# Designing a minibinder against an Opitutaceae protein

The target is the organic solvent tolerance-like N-terminal domain-containing protein from Opitutaceae.

Target sequence: MKFLLRLLPFLCALGLGAAEPASTRTPVSNFKLPTFTNEGHRSMLLQGTEALVGPDRVELTGMNLSIFTGDRRNLVETIILSPVAVADLETDVISGKDTVRFIRDDLEITGSDWRYDHRQKKVSIARQSRVVFQAQMPDLLK

Starting binder sequence: MSDDKKRKIIVKFRFPDGFEVELEAKNGEDADVIFLDGDKRLRLRPNQPAGTVEKFTYKSSDGSIVVTIEASYKNEDD

Here is the predicted structure of the unmutated complex.
């Protein structure tokens, strides 16, 4: 991934109206970035309806981050949704200042000013947070 | 502890699979934790002295949810 994306800045021709081009970013529609465990099972799928892809980061609109079980089931375990996000490809940190919706089978979290650290499996929400635990009660779920 | 500073609460949730959630609520901001299995609610308010730490485990009635919850009360500038 990063190797191919770093080749794209070479195509940003010199003389496109600026003495020094800003960071080179490539627009992509329907962006998808899958990752896998060492055993070959799905780990994450980072999606955006629109993306600006740079060498070390991706700026996303309409973000959908799916986190998988990481085993043979290859099932979605957690979904994180936000209208605007930035993924740091060097640290595996995804963050945003706008709203976020975090969904697991047993809980939903909403709020704003958020950060997800995939290496630590940690979500941080700094503003307007609301957590709803939807317990699987025998009377309600069975 | 409550000198002329505004307070905040930081709440950490730790799940058995190692997943963690950290929430922050400042004085004057709304933040809620709701447990639907008993119509229980925990409102995240910085209503304890700075330095206070509360820790408990929530277990749902069917055992499907087990989470350790730690609330830390701090001054906003900390």
């Amino acid at each position: 991934m990063k190797f191919l994306l770093r080749l794209l800045p070479f195509l940003c021709a010199l003389g496109l109206g600026a003495a020094e081009p800003a960071s080179t970013r490539t627009p992509v529609s329907n962006f998808k970035l899958p990752t896998f465990t060492n055993e070959g099972h799905r780990s994450m799928l980072l999606q955006g309806t629109e993306a600006l892809v740079g060498p070390d980061r991706v700026e996303l609109t309409g973000m959908n981050l799916s986190i998988f079980t990481g085993d043979r089931r290859n099932l979605v375990e957690t979904i994180i949704l936000s209208p605007v996000a930035v993924a740091d490809l060097e640290t595996d940190v995804i963050s945003g200042k706008d709203t976020v919706r975090f969904i697991r089978d047993d809980l939903e979290i909403t709020g704003s000013d958020w950060r997800y650290d995939h290496r630590q499996k940690k979500v941080s929400i700094a503003r307007q947070s609301r957590v709803v635990f939807q317990a699987q009660m025998p009377d309600l779920l069975k | 502890m409550s000198d002329d500073k505004k307070r905040k609460i930081i709440v950490k949730f730790r799940f058995p699979d190692g997943f963690e959630v950290e929430l922050e609520a400042k004085n004057g901001e709304d933040a809620d934790v709701i447990f639907l299995d008993g119509d229980k609610r925990l409102r995240l308010r910085p209503n304890q002295p700075a330095g206070t730490v509360e820790k408990f485990t929530y277990k749902s009635s069917d055992g499907s949810i087990v989470v350790t919850i730690e609330a830390s009360y701090k001054n906003e500038d900390d």

Every structure here is modelled, and every binding outcome is predicted from the modelled interface rather than measured.

## The binder's second strand and outlying positions

The first trial, G18S/L23A in the binder's second strand, is predicted to impair binding. L23 rests against target I109, I125 and S129, whereas alanine only grazes the isoleucines; position 18 stays at the fringe of target K121. The binder also shifts, drawing Y58 onto target A135 and loosening the packing of E22 against target K122. Lost hydrophobic bulk is a plausible cause, though the serine may contribute. The starting sequence remains the working design.

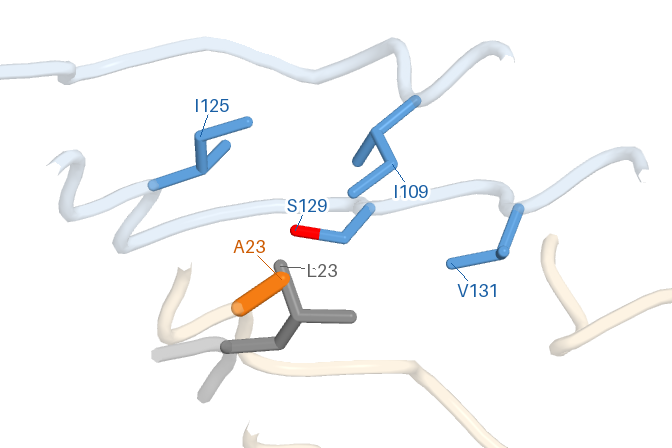
L23A beside target I109, I125, S129 and V131, with the old side chain gray, the new one orange and target residues blue. Here and below, any dashes link polar atoms that lie close in one sampled model; a bond that most other predictions lack is treated as absent in the text.

The loop change D62A is predicted to leave binding about the same. The aspartate has no lasting contact with the target, and alanine merely brushes target D106, so this charge appears dispensable. The change is not kept.

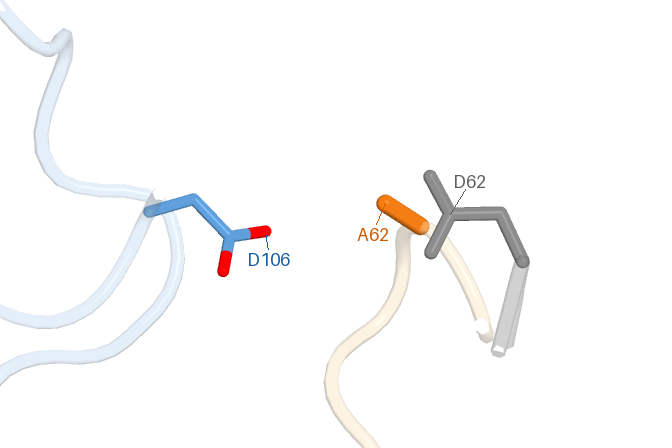
D62A near target D106, with the old binder laid onto the new pose.

With G18M/E24H, both in the second strand, the binder is predicted to bind worse, and the pair is dropped. Histidine retains the backbone hydrogen bond to target I125 and the contact with target A126, while methionine scarcely reaches target K121. These contacts do not explain the result. Both trials that replace G18 fare worse, which may reflect a need for glycine's backbone freedom, but neither isolates it.

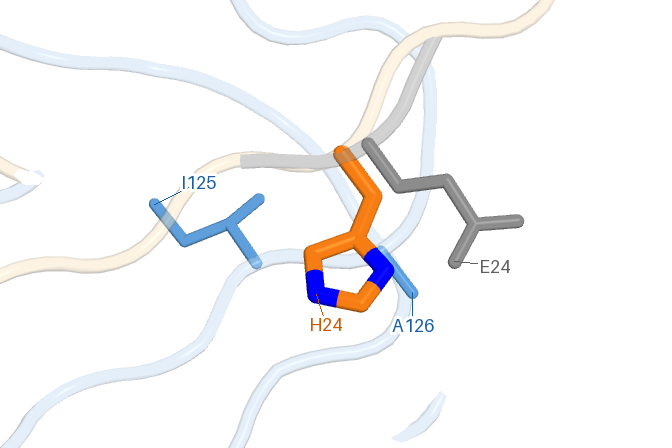
E24H alongside target I125 and A126.

E20Y/E29R is predicted to diminish binding and is set aside. In the second strand, tyrosine preserves the backbone hydrogen bonds of E20 to target K121 and V123 and still lies against target K122. In the following loop, arginine loses the faint contact of E29 with target R127 and Q128. Both changes make the binder more positive beside a basic stretch of the target, so the cost may be electrostatic.

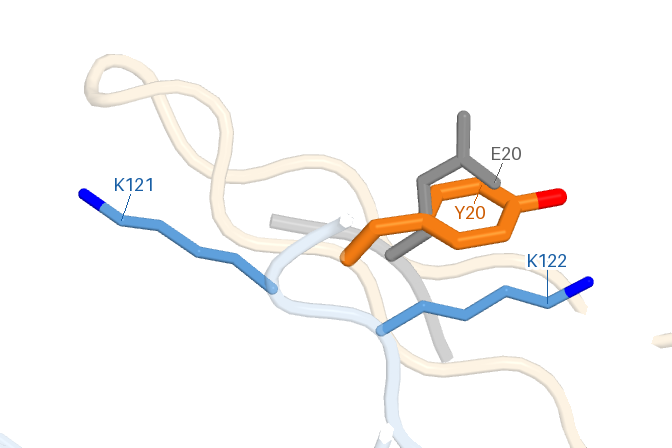
E20Y next to target K121 and K122.

The E20D/D32R variant is predicted to bind worse than the working design, which stands. Aspartate keeps the charge and contacts of E20, but arginine in the third strand loses the backbone hydrogen bond to target V131 and only skims target S129 through V131. A positive charge near target R130 could be unfavorable, although the shorter side chain at position 20 cannot be excluded as a cause.

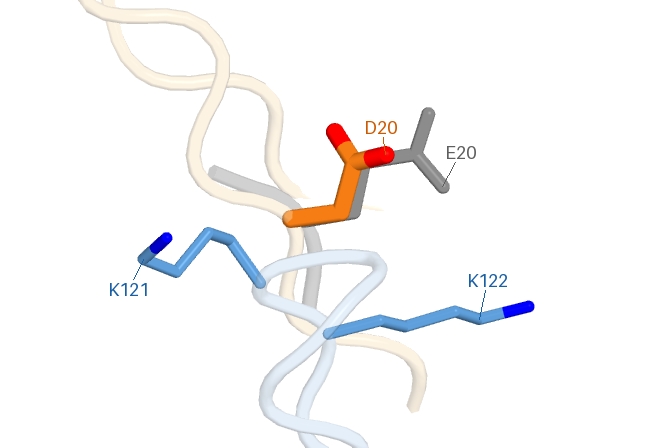
E20D with target K121 and K122.

## The third strand, the loops and the edge of the second strand

D32L/I65Y is predicted to have little effect on binding. Leucine trades the backbone hydrogen bond to target V131 for packing against it. In the loop, I65 touches target D106, while tyrosine hydrogen-bonds to that residue and also reaches target D105 and F133. Binder I34 gains packing but loses its own bond to target V131, and binder F35 and L36 lose packing. Gains and losses may cancel, and neither change is retained.

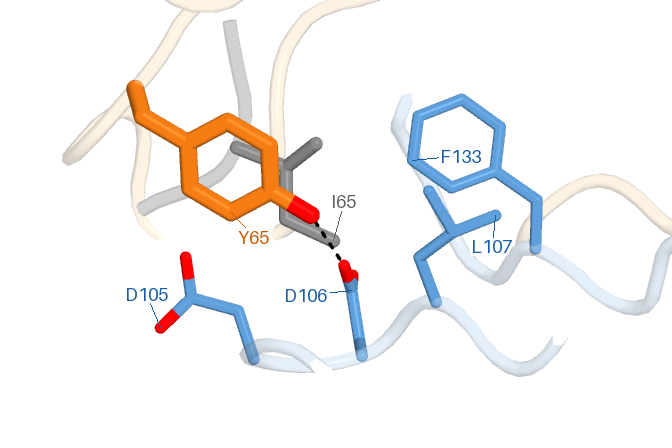
I65Y among target D105, D106, L107 and F133, with the old binder laid onto the new pose.

For I34M/S60R, predicted binding is essentially unchanged. The third-strand methionine meets target R130 and keeps the backbone hydrogen bond to target V131, but loses the one to target F133. Loop residue S60 has no stable partner, whereas arginine forms a salt bridge with target D105; binder I69 also settles against target F133. The added contacts may simply offset poorer strand pairing, and the pair is left behind.

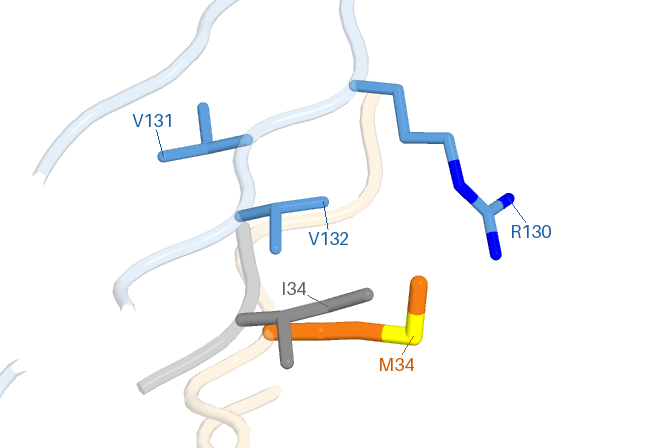
I34M beside target R130, V131 and V132.

S64H is predicted neither to boost nor to diminish binding. Neither serine nor histidine engages the target steadily from this loop position, which probably explains the indifference. The working design keeps its serine.

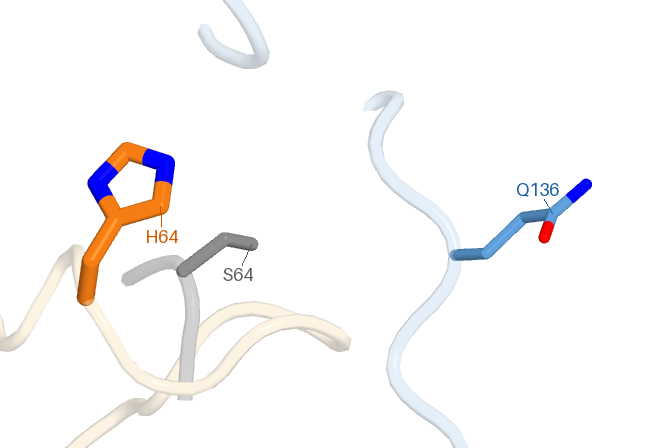
S64H shown with target Q136.

A binder carrying E24F/L44F is predicted to bind about as well as the working design and does not replace it. Phenylalanine at 24 reproduces the glutamate's backbone bond to target I125 and its contact with target A126. Position 44, in the fourth strand, stays out of the interface, while binder D32 gains contact with target R130. The bond to I125 survives with glutamate, histidine or phenylalanine, as expected of a main-chain interaction.

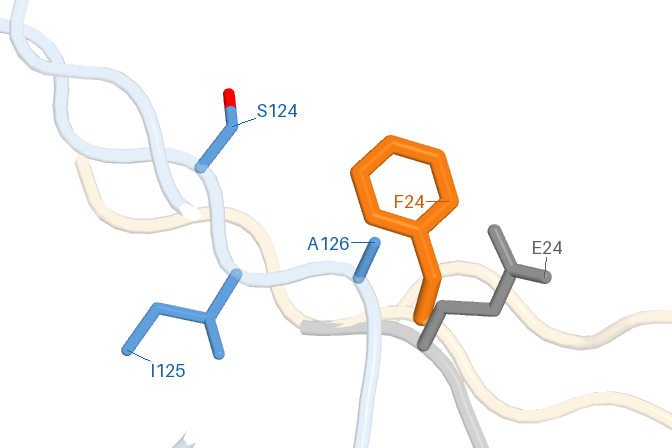
E24F along target S124, I125 and A126.

The loop change D37E makes no appreciable difference to predicted binding. Aspartate lies against target M137; the longer glutamate gives that up for a glancing contact with target F133. The M137 contact thus seems to contribute little, and D37 stays.

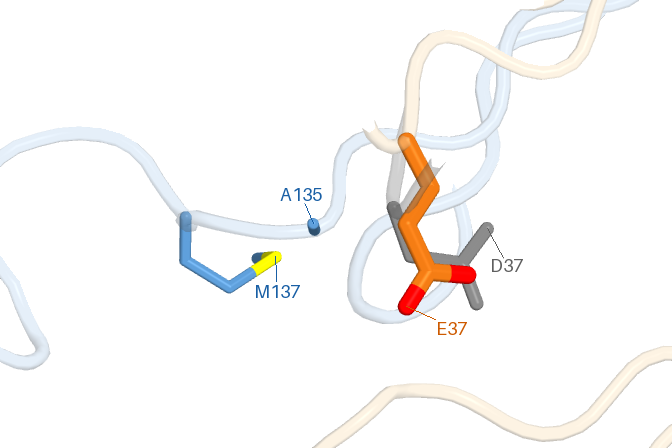
D37E near target A135 and M137.

D32Y alone is predicted to leave binding much as it is, and is not adopted. Tyrosine loses the backbone hydrogen bond to target V131 and makes only slight contact there. Since leucine and tyrosine both forfeit this bond without evident cost, its loss alone is unlikely to explain the E20D/D32R result.

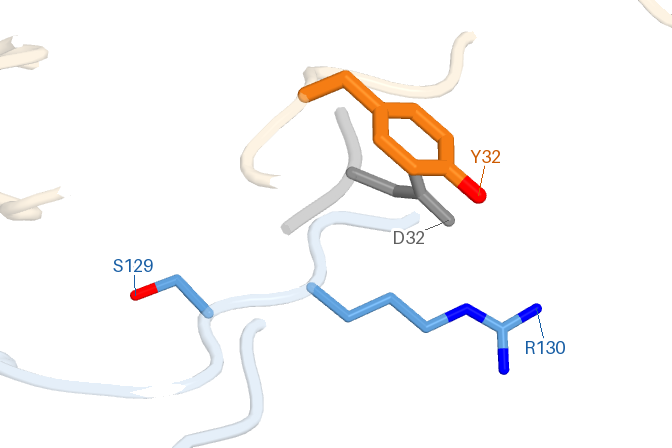
D32Y next to target S129 and R130.

## Around target K122 and the flanking loops

With E22R/S60G, predicted binding holds steady. In the second strand, E22 lies along target K122 and forms a salt bridge with it. Arginine turns to target S124 instead, keeping the backbone hydrogen bonds to target V123 and I125, and position 60 remains unengaged. Binder F13 and I69 gain contacts with target L107 and F133 respectively, while F19 leaves target R104. Even charge reversal seems tolerated in this combination, though neither change is carried forward.

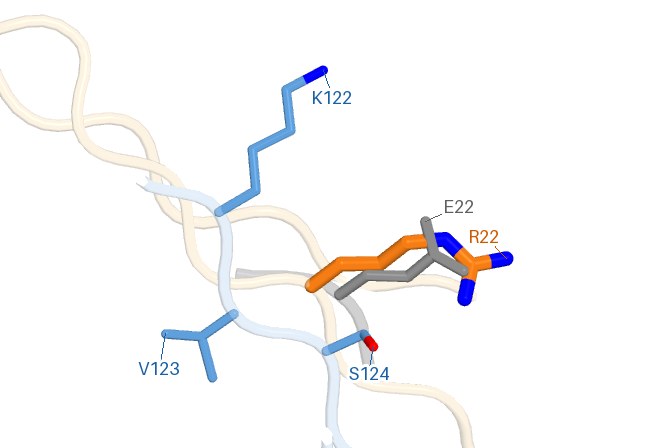
E22R beside target K122, V123 and S124.

E22L is predicted neither to improve nor to impair binding. Leucine loses both the salt bridge and the packing with target K122, yet the backbone bonds persist. As a lone change, it is cleaner evidence that this salt bridge adds little, perhaps because water competes well for both charges. The working design retains E22.

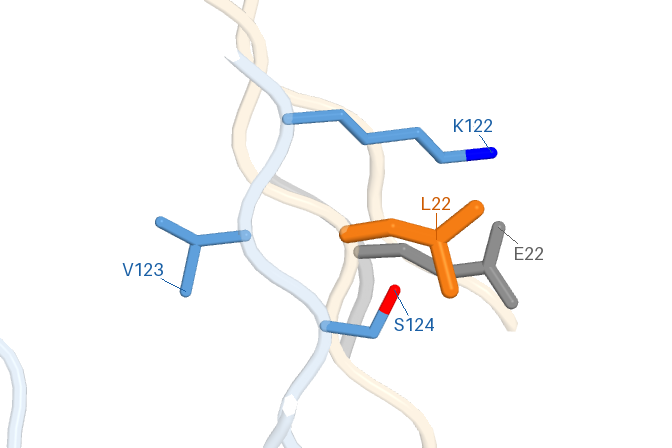
E22L with target K122, V123 and S124.

D30E/L36H, in the loops at either end of the third strand, gives a binder predicted to bind comparably. Position 30 remains marginal near target S129. L36 contacts target V132 and makes a backbone hydrogen bond to target F133, whereas histidine moves onto target Q134 and A135. New contacts from binder Y58 to target A135 and from binder I69 to target F133 may compensate. The pair is not kept.

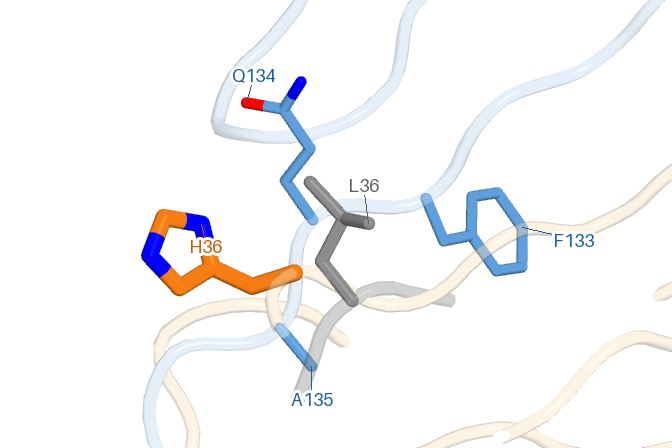
L36H by target F133, Q134 and A135, with the old binder laid onto the new pose.

Predicted binding is about the same with D17S, in the loop between the first two strands. Aspartate forms a salt bridge with target R104 but also sits near the like charge of target E77. Serine has neither interaction, so an attraction and a repulsion plausibly vanish together. A similar balance arises at target R130, which gains a salt bridge with binder D32 and an unfavorable neighbor in binder R41. D17 remains.

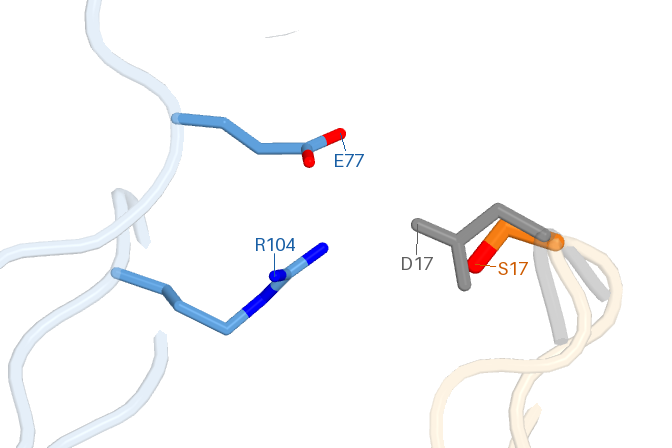
D17S near target E77 and R104.

E22D is predicted to leave binding unaltered. The shorter acid preserves the salt bridge and packing with target K122, along with the backbone bonds, while binder K12 comes near that same lysine. Every residue tried at position 22 maintains the strand pairing, which appears to matter more than the side chain. The working design is still the starting sequence.

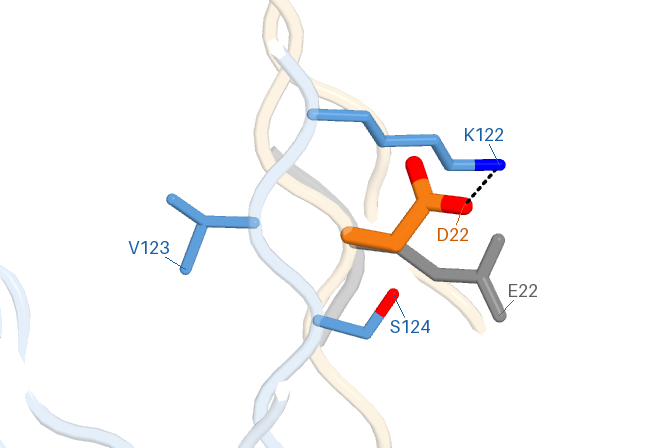
E22D alongside target K122, V123 and S124.

## Side-chain packing along the first three strands

A31I, in the third strand, is predicted to boost binding. Alanine hardly reaches target S129, whereas isoleucine sits snugly against it. The larger, branched side chain probably fills space that alanine leaves empty, and its preference for strand conformations may also help. Because the change comes alone, the gain can be assigned to it, and it enters the working design.

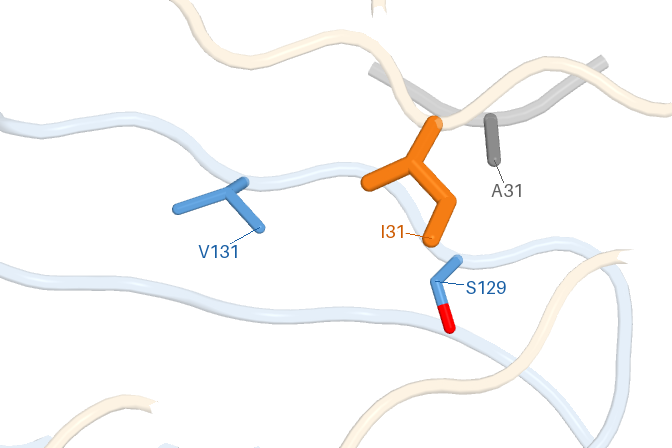
A31I beside target S129 and V131.

Added to this design, F15L/F19L is predicted to improve binding. In the first strand, L15 keeps the phenylalanine's contacts with target R104 and L107. In the second, L19 still meets target F102, R104 and K121, but no longer target I67, Y116 or V123. Elsewhere, binder F13 gains contact with target L107, and binder D32 adds a backbone hydrogen bond to target S129. Binder V21, L23 and I65 lose contact with target F102, I109 and D105 respectively.

The smaller leucines may let the sheets fit together more comfortably while keeping the surface hydrophobic. With so much packing lost, however, that reading is tentative, and neither leucine can be credited separately. Both join the working design.

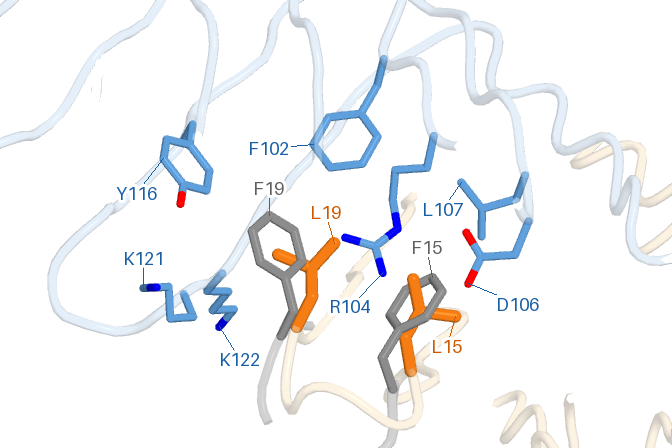
F15L/F19L amid target residues including F102, R104, L107, Y116 and K121.

The third-strand change I34T is predicted to make little difference to binding. Threonine, branched like isoleucine, keeps the backbone hydrogen bonds to target V131 and F133 and the contact with target V132. It loses the contact with target R130, and binder F13 parts from target V131, apparently at little cost. The working design keeps I34.

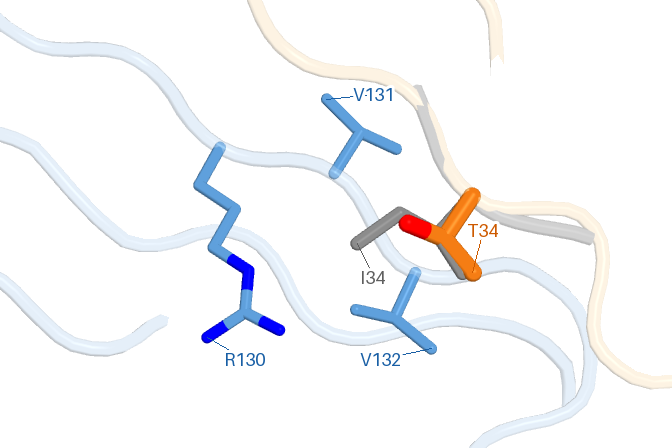
I34T along target R130, V131 and V132.

## The interface as a whole

The best design carries F15L/F19L/A31I. It is predicted to bind far better than the starting design, and its interface is modelled with confidence.

Final binder sequence: MSDDKKRKIIVKFRLPDGLEVELEAKNGEDIDVIFLDGDKRLRLRPNQPAGTVEKFTYKSSDGSIVVTIEASYKNEDD

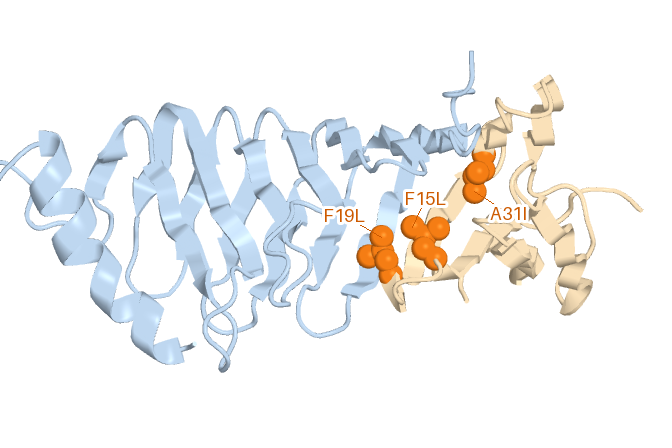
The final complex, with the target pale blue, the binder pale orange and the side chains that differ from the start as orange spheres.

The predictions favor a binder that pairs its backbone with the target's strands. Binder positions 20, 22 and 24 bond to target K121, V123 and I125, while positions 32, 34 and 36 bond to target S129, V131 and F133. Several of these allow varied side chains: position 22 accepts acidic, basic or aliphatic residues, and position 34 accepts threonine.

The predicted gains come from adjusting the size of hydrophobic side chains. Isoleucine is favored over alanine at 31, against target S129, and a pair of leucines over phenylalanines at 15 and 19, against target F102, R104 and L107. Nonpolar binder residues V21 and L23 cover target I109, V123 and I125, and binder F13, V33, F35, Y58, V67 and I69 surround target F133 with aromatic and aliphatic groups.

On the weaker evidence of paired changes, the predictions disfavor replacing G18 or E20, shortening L23 to alanine, and placing arginine at 29 or 32 near target R127 and R130. The loop changes tried, including those that add a salt bridge or a hydrogen bond, bring no predicted gain in binding.